Researcher: The target is a chemotaxis phosphatase CheX-like domain-containing protein from Bacillota: MDVKMVAPFVDAFFEILLQYGFSKVKRGNLSLKDKLLATNEVTAFIGLSEDIRGIVAFSMNQETAKGIASMMMMGVPVEEFDEMAQSAISEMANMVTGCASIGLEQNGLSVQISPPTLIVGNNVRGRLSRVKTLVVEVLTEVGMVEINVGLEM

The starting nanobody, numbered sequentially, is: QVQLVESGGGLVQAGGSLRLSCAASGYISSIIIAGWFRQAPGKEREGVAAMRIEKGTILYADSVKGRFTISRDKGKNTVYLQMDSLKPEDTATYYCAARIQISGYRPMTQWGQGTQVTVSS

Predicted complex (target, then binder):
Amino acid sequence: MDVKMVAPFVDAFFEILLQYGFSKVKRGNLSLKDKLLATNEVTAFIGLSEDIRGIVAFSMNQETAKGIASMMMMGVPVEEFDEMAQSAISEMANMVTGCASIGLEQNGLSVQISPPTLIVGNNVRGRLSRVKTLVVEVLTEVGMVEINVGLEM
Amino acid sequence: QVQLVESGGGLVQAGGSLRLSCAASGYISSIIIAGWFRQAPGKEREGVAAMRIEKGTILYADSVKGRFTISRDKGKNTVYLQMDSLKPEDTATYYCAARIQISGYRPMTQWGQGTQVTVSS
């Protein structure tokens, strides 16, 4: 897994969160994990295909997810992680991945993204394809989001 | 530029109703979210309701769910807050707000000047 494949997703995530009104977004730890993905309470998965294949996932605890959904709605509080809040996280994941994929396509690669899949639960584990997963922590005003990238060409 | 003007505030007895209006003018096509916020004396401003203009998605704070309704009149560029079953704790200055998105610029939030709502017991 090439670290260069992570940067477009991290950059897109920063840009999208700034558009929601976040002002204190920064990169935290970077780690490389085996093919097993361990999720937090809320995880949005998006598949990539064609020239670049694999999964990108955005994983966070429920309070962080509600904070992001709230910021997407001008800060109106989100008390329950209901259908509106779940849709907001899926929309965020889709926008970030779409933005990142445009950058990848500028290098002449054909990239297609899937609709997001949202999983809500604790300690859900999944197996990405044959590559190790790169995990980037992103620290925000409402908590930490892990960007998980398991992509191959 | 967007301008927001609230109206409809006043004094009402507990259990009563009021309807707030927020008239938008200027570059209104740039508004992507409209919402209502309130601030009671000595407290921080809090969000009450918001609506995405294009999708129509609505979010309410739990404290007002079932009692307040946000709506929009497309023809009049006006957003409303219907407040039913009012309680003394709803007493606050109510503000209209809009999230503005213009291509090439950072999103910003535009605020109205506020309208007072007082609910007596």

Modeller: Every structure and binding effect here is a computed prediction, not a measurement.

Researcher: The first trial mutates the binder: G to A at position 35, T to N at 57, A to M at 98 and R to T at 99. R99 rests against target M74, which G35 and A98 graze, while T57 skims target M73 and M84. How would this change the interaction?

Modeller: It is predicted to weaken it. A35 meets target M74 and N57 meets M84, but T99 hardly reaches M74, and packing against target P77 and Q19 disappears. The starting design remains the reference.

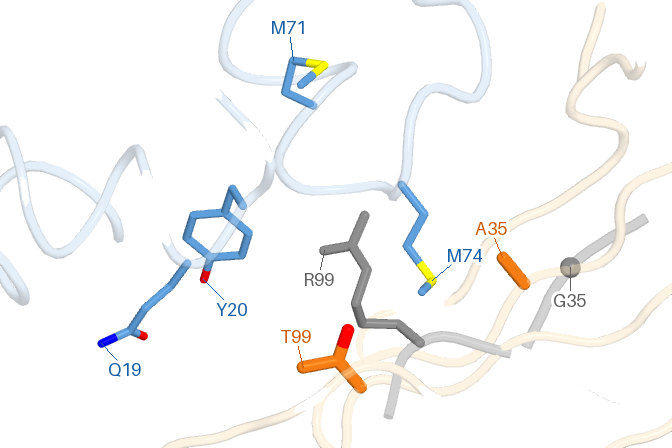
R to T at 99 and G to A at 35 (old side chains gray, new orange), with target Q19, Y20, M71 and M74 in blue. Each close-up shows one of several predicted models, with close polar atoms joined by dashes; the text goes by what most predictions agree on, which may be fewer bonds.

Researcher: What is the expected outcome of A to L at position 34, I to V at 58 and P to D at 107? The originals respectively brush target M74, brush M84 and lie against Q19.

Modeller: Probably unchanged binding, so the reference stays. D107 makes a backbone hydrogen bond to target Q19, and binder Y105 reaches target M95 and G98, while binder A50 leaves target M73. These changes may offset each other.

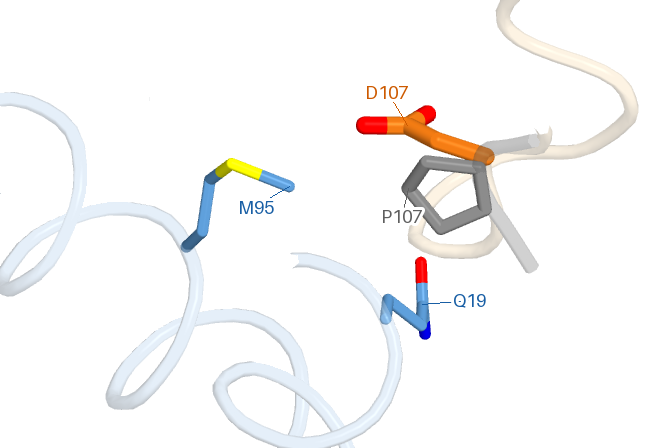
P to D at 107, with target Q19 and M95.

Researcher: Binder G35 only grazes target M74. Is G to L at position 35 harmful or helpful?

Modeller: Very harmful, by prediction. No reliable bound arrangement emerges, so contacts cannot explain it, though leucine may not fit.

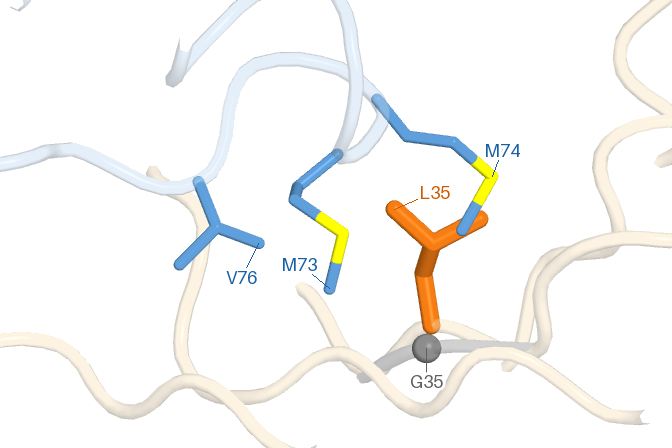
G to L at 35, overlaid on the reference pose, with target M73, M74 and V76.

Researcher: Gain, loss or no change from A to I at position 50, I to V at 58, A to P at 98 and P to K at 107? A50 contacts target M73 and P107 target Q19; I58 and A98 skim target M84 and M74.

Modeller: A predicted loss. The binder sits differently, with I50 against target M74 and V76, and neither P98 nor K107 engaged. No single mutation can be blamed.

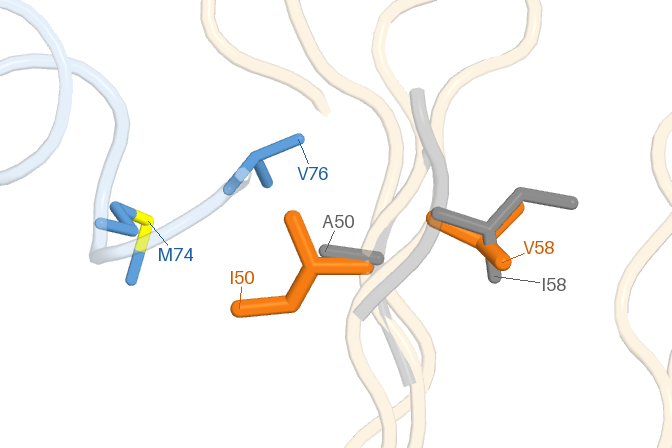
A to I at 50 and I to V at 58, with target M74 and V76.

Researcher: Is the binder improved by P to F at position 107 alone, replacing the proline against target Q19?

Modeller: It appears so, with a large predicted gain, and this becomes the reference. F107 lies against target Q19 and M95, adding a backbone hydrogen bond to Q19. Binder Y105 gains target M95 and G98, and binder R99 hydrogen-bonds to target M72's backbone. Aspartate also made the Q19 bond, so the ring's nonpolar packing probably matters more.

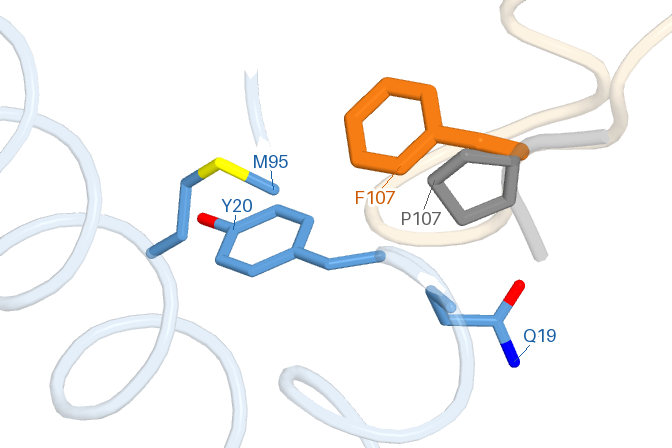
P to F at 107, with target Q19, Y20 and M95.

Researcher: Binder Y105 now nestles among target I16, M95, G98, C99 and I102. How would Y to K at position 105 change the interaction?

Modeller: It would be expected to weaken it greatly. K105 contacts target E15 instead, and binder R99 loses its bond to target M72. That largely nonpolar patch likely suits a ring better than a charged chain.

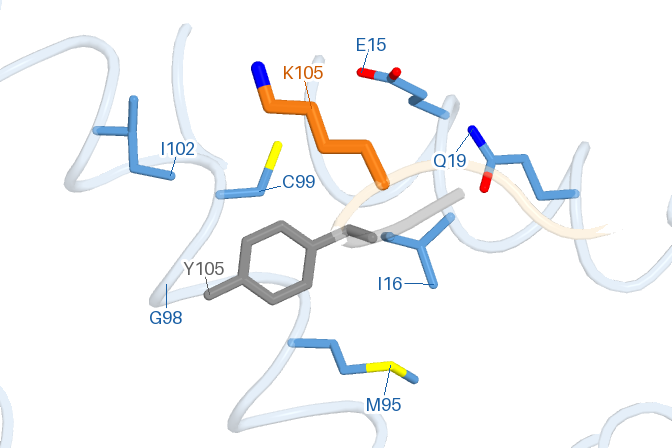
Y to K at 105, with target E15, I16, M95, G98, C99 and I102.

Researcher: What is expected from A to L at position 50, R to P at 106 and F to M at 107? On the target, A50 now touches V76, R106 grazes Q19, and F107 holds Q19 and M95.

Modeller: Probably much diminished binding. The binder shifts: L50 meets target M74 and V76, M107 moves to target M72, A88 and E91, and binder Y105 loses target M95. Removing the ring while constraining the backbone with proline may unseat CDR3.

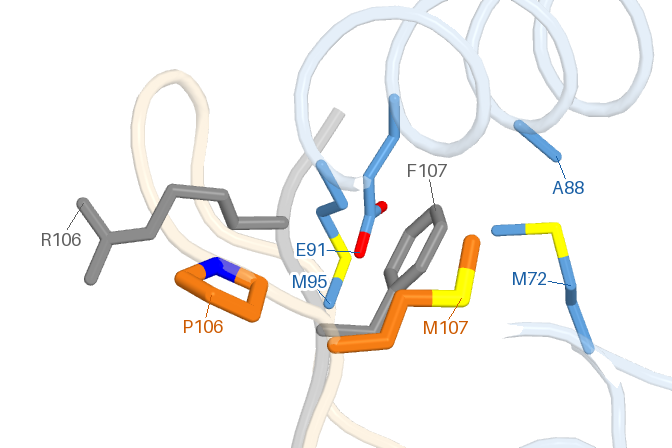
F to M at 107 and R to P at 106, with target M72, A88, E91 and M95.

Researcher: Take A to V at position 34, R to S at 99 and R to S at 106. R99 bonds to target M72 and lies along M74; A34 and R106 brush target M74 and Q19. Harmful or helpful?

Modeller: Very harmful, the predictions suggest. V34 has no lasting contact and S106 still brushes target Q19. S99 keeps target M74 but lacks the hydrogen bond, so arginine's reach may matter.

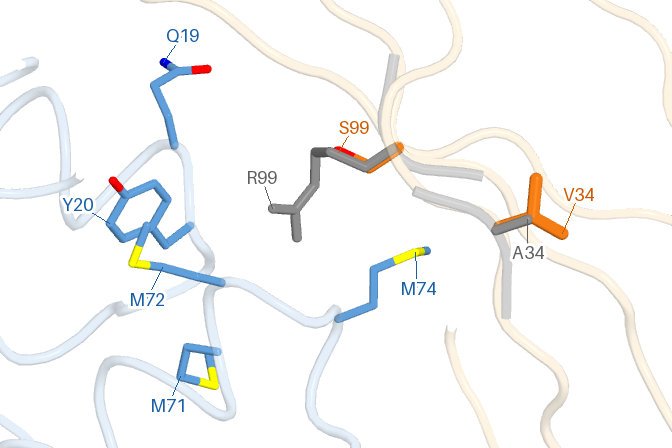
R to S at 99 and A to V at 34, with target M71, M72 and M74.

Researcher: Gain, loss or no change from G to N at position 35, R to K at 99 and Y to W at 105? G35 skims target M74, R99 holds target M72 and M74, and Y105 covers the nonpolar patch.

Modeller: A large predicted loss. The binder cannot be placed with confidence, leaving the cause unclear, even though two mutations look conservative.

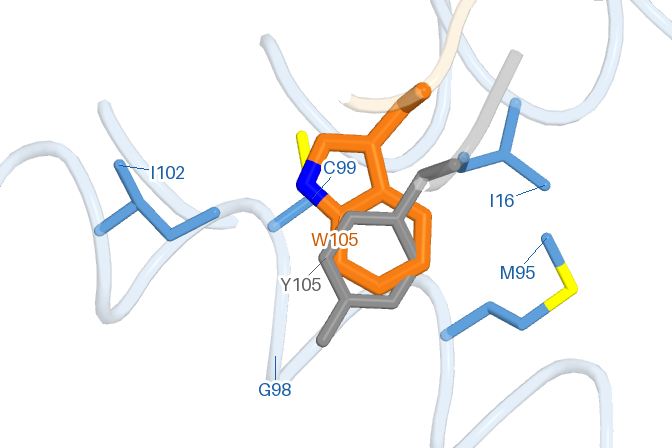
Y to W at 105, with target I16, M95, G98, C99 and I102.

Researcher: Is the binder improved by I to V at position 33, R to D at 52, R to K at 106 and T to D at 109? On the target, I33 touches M73 and M74, R52 touches M73 and salt-bridges E91, R106 grazes Q19, and T109 grazes M74.

Modeller: It appears so; predicted binding improves, making this the reference. V33 keeps both methionines, and D52 keeps target M73 without the salt bridge. K106 pairs with target E15 and leans on Q19, while D109 settles against target M74. Binder K55 and R99 gain target S87 and Y20, respectively. Together these additions may outweigh the lost bridge.

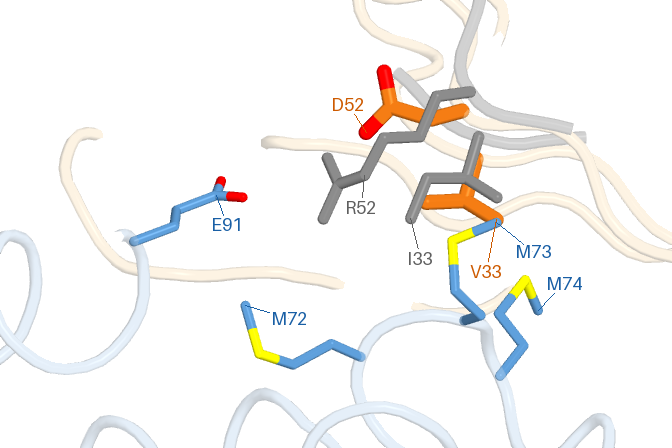
I to V at 33 and R to D at 52, with target M73, M74 and E91.

Researcher: How would V to M at position 33, A to W at 97 and K to Q at 106 change the interaction? V33 contacts target M73 and M74, A97 skims M74, and K106 engages target E15 and Q19.

Modeller: It would weaken it sharply, by prediction. With no dependable pose, crowding around target M74 is only a guess.

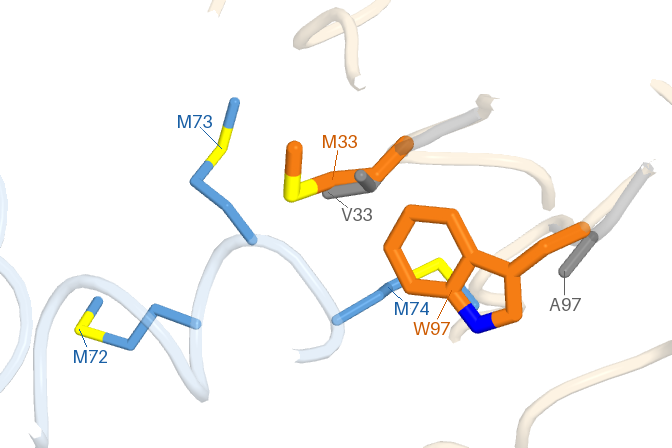
V to M at 33 and A to W at 97, overlaid on the reference pose, with target M72, M73 and M74.

Researcher: Binder F107 rests against target Q19, Y20 and M95. What is the expected outcome of F to E at position 107?

Modeller: Probably diminished binding. E107 retains the backbone bond to target Q19 but none of the packing, and binder K106 slips off Q19. This again points to the ring.

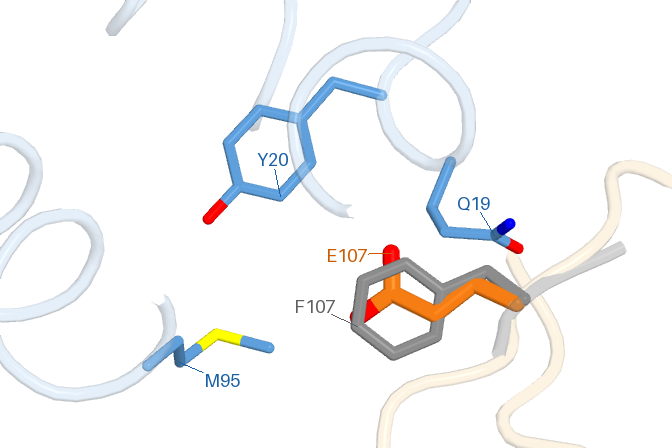
F to E at 107, with target Q19, Y20 and M95.

Researcher: Consider A to P at position 50, Y to L at 105 and F to H at 107. A50 touches target M73 and V76, Y105 the nonpolar patch, and F107 target Q19, Y20 and M95. Harmful or helpful?

Modeller: Very harmful, as modelled. P50 keeps alanine's contacts, but L105 gives up target G98 and I102 while reaching E15, and H107 loses target M95. Binder V33 and D52 leave target M73. Thinner nonpolar coverage is a plausible cause.

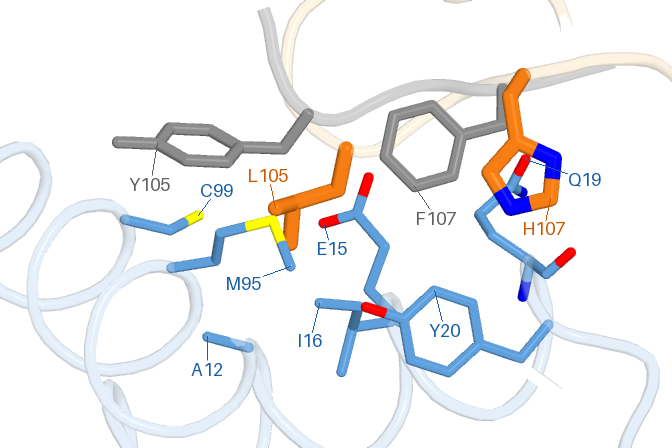
Y to L at 105 and F to H at 107, with target E15, I16, Q19, Y20, M95 and C99.

Researcher: Gain, loss or no change from A to V at position 50, R to L at 99 and K to Q at 106? On the target, A50 touches M73 and V76, R99 contacts M74 and bonds to the Y20 and M71 backbones, and K106 pairs with E15.

Modeller: A large computed loss. The binder adopts another pose, with V50 on target M74 and V76, L99 on target M73 and M74, and Q106 on target E91. Losing the hydrogen bonds and salt bridge may let it reorient.

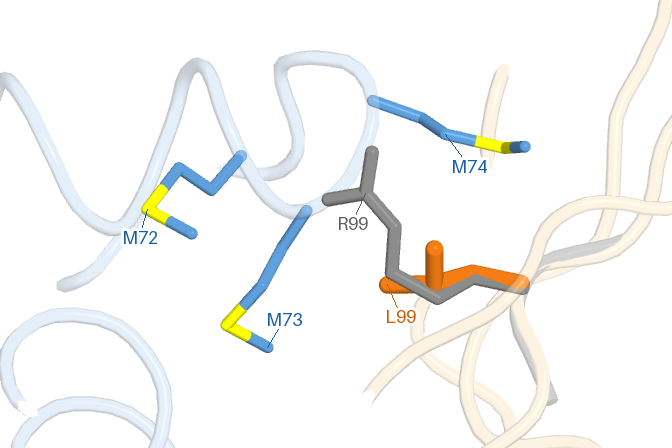
R to L at 99, with target M72, M73 and M74.

Researcher: Is the binder improved by E to I at position 54, Q to R at 101 and G to Q at 104? None of the originals consistently touches the target.

Modeller: It appears so; predicted binding improves, and all three carry forward. I54 stays unengaged, R101 and Q104 merely brush target M95, and binder Y105 gains a hydrogen bond to target G98's backbone. The direct contacts explain little, so the benefit may come through loop positioning.

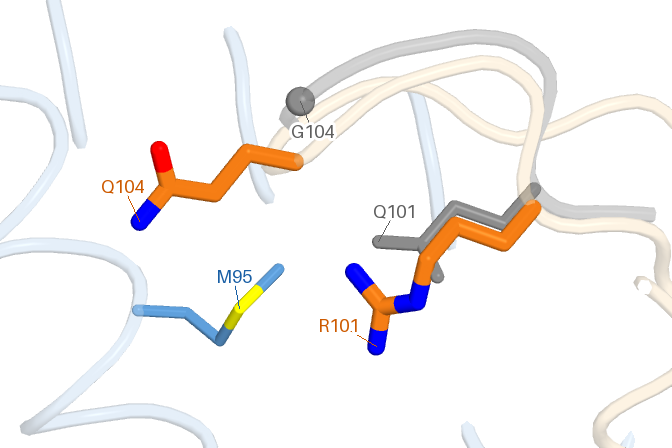
G to Q at 104 and Q to R at 101, with target M95.

Researcher: Which design is best overall?

Modeller: That one, combining the phenylalanine at 107 with both retained sets of mutations. It has a confidently modelled interface and far better predicted binding than the start: QVQLVESGGGLVQAGGSLRLSCAASGYISSIIVAGWFRQAPGKEREGVAAMDIIKGTILYADSVKGRFTISRDKGKNTVYLQMDSLKPEDTATYYCAARIRISQYKFMDQWGQGTQVTVSS

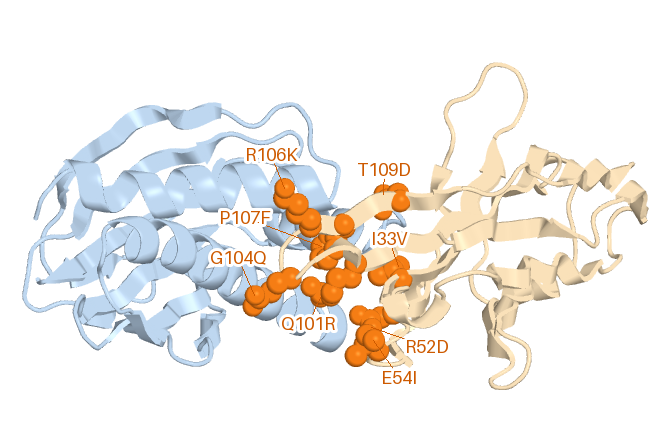
The final complex, with the target pale blue, the binder pale orange and side chains differing from the start as orange spheres.

Researcher: What does this target want from a binder?

Modeller: The predictions favor two aromatic residues in CDR3: tyrosine at 105 for target I16, M95, G98, C99 and I102, and phenylalanine at 107 for target Q19, Y20 and M95. Arginine at 99 also seems preferred, reaching the target's backbone, although it is never varied alone.

Binder V33, F37, A50 and L59 supply nonpolar surface for the target stretch containing M73, M74 and V76, while binder K55 pairs with target E91. Binder D52 and D62 sit near like charges, target E91 and E79, so their presence is no evidence that acids are preferred there.

The predictions argue against lysine at 105, glutamate at 107 and bulk at 35. Larger residues at 50 also accompany losses, but only alongside other mutations, so keeping alanine there is more tentative advice.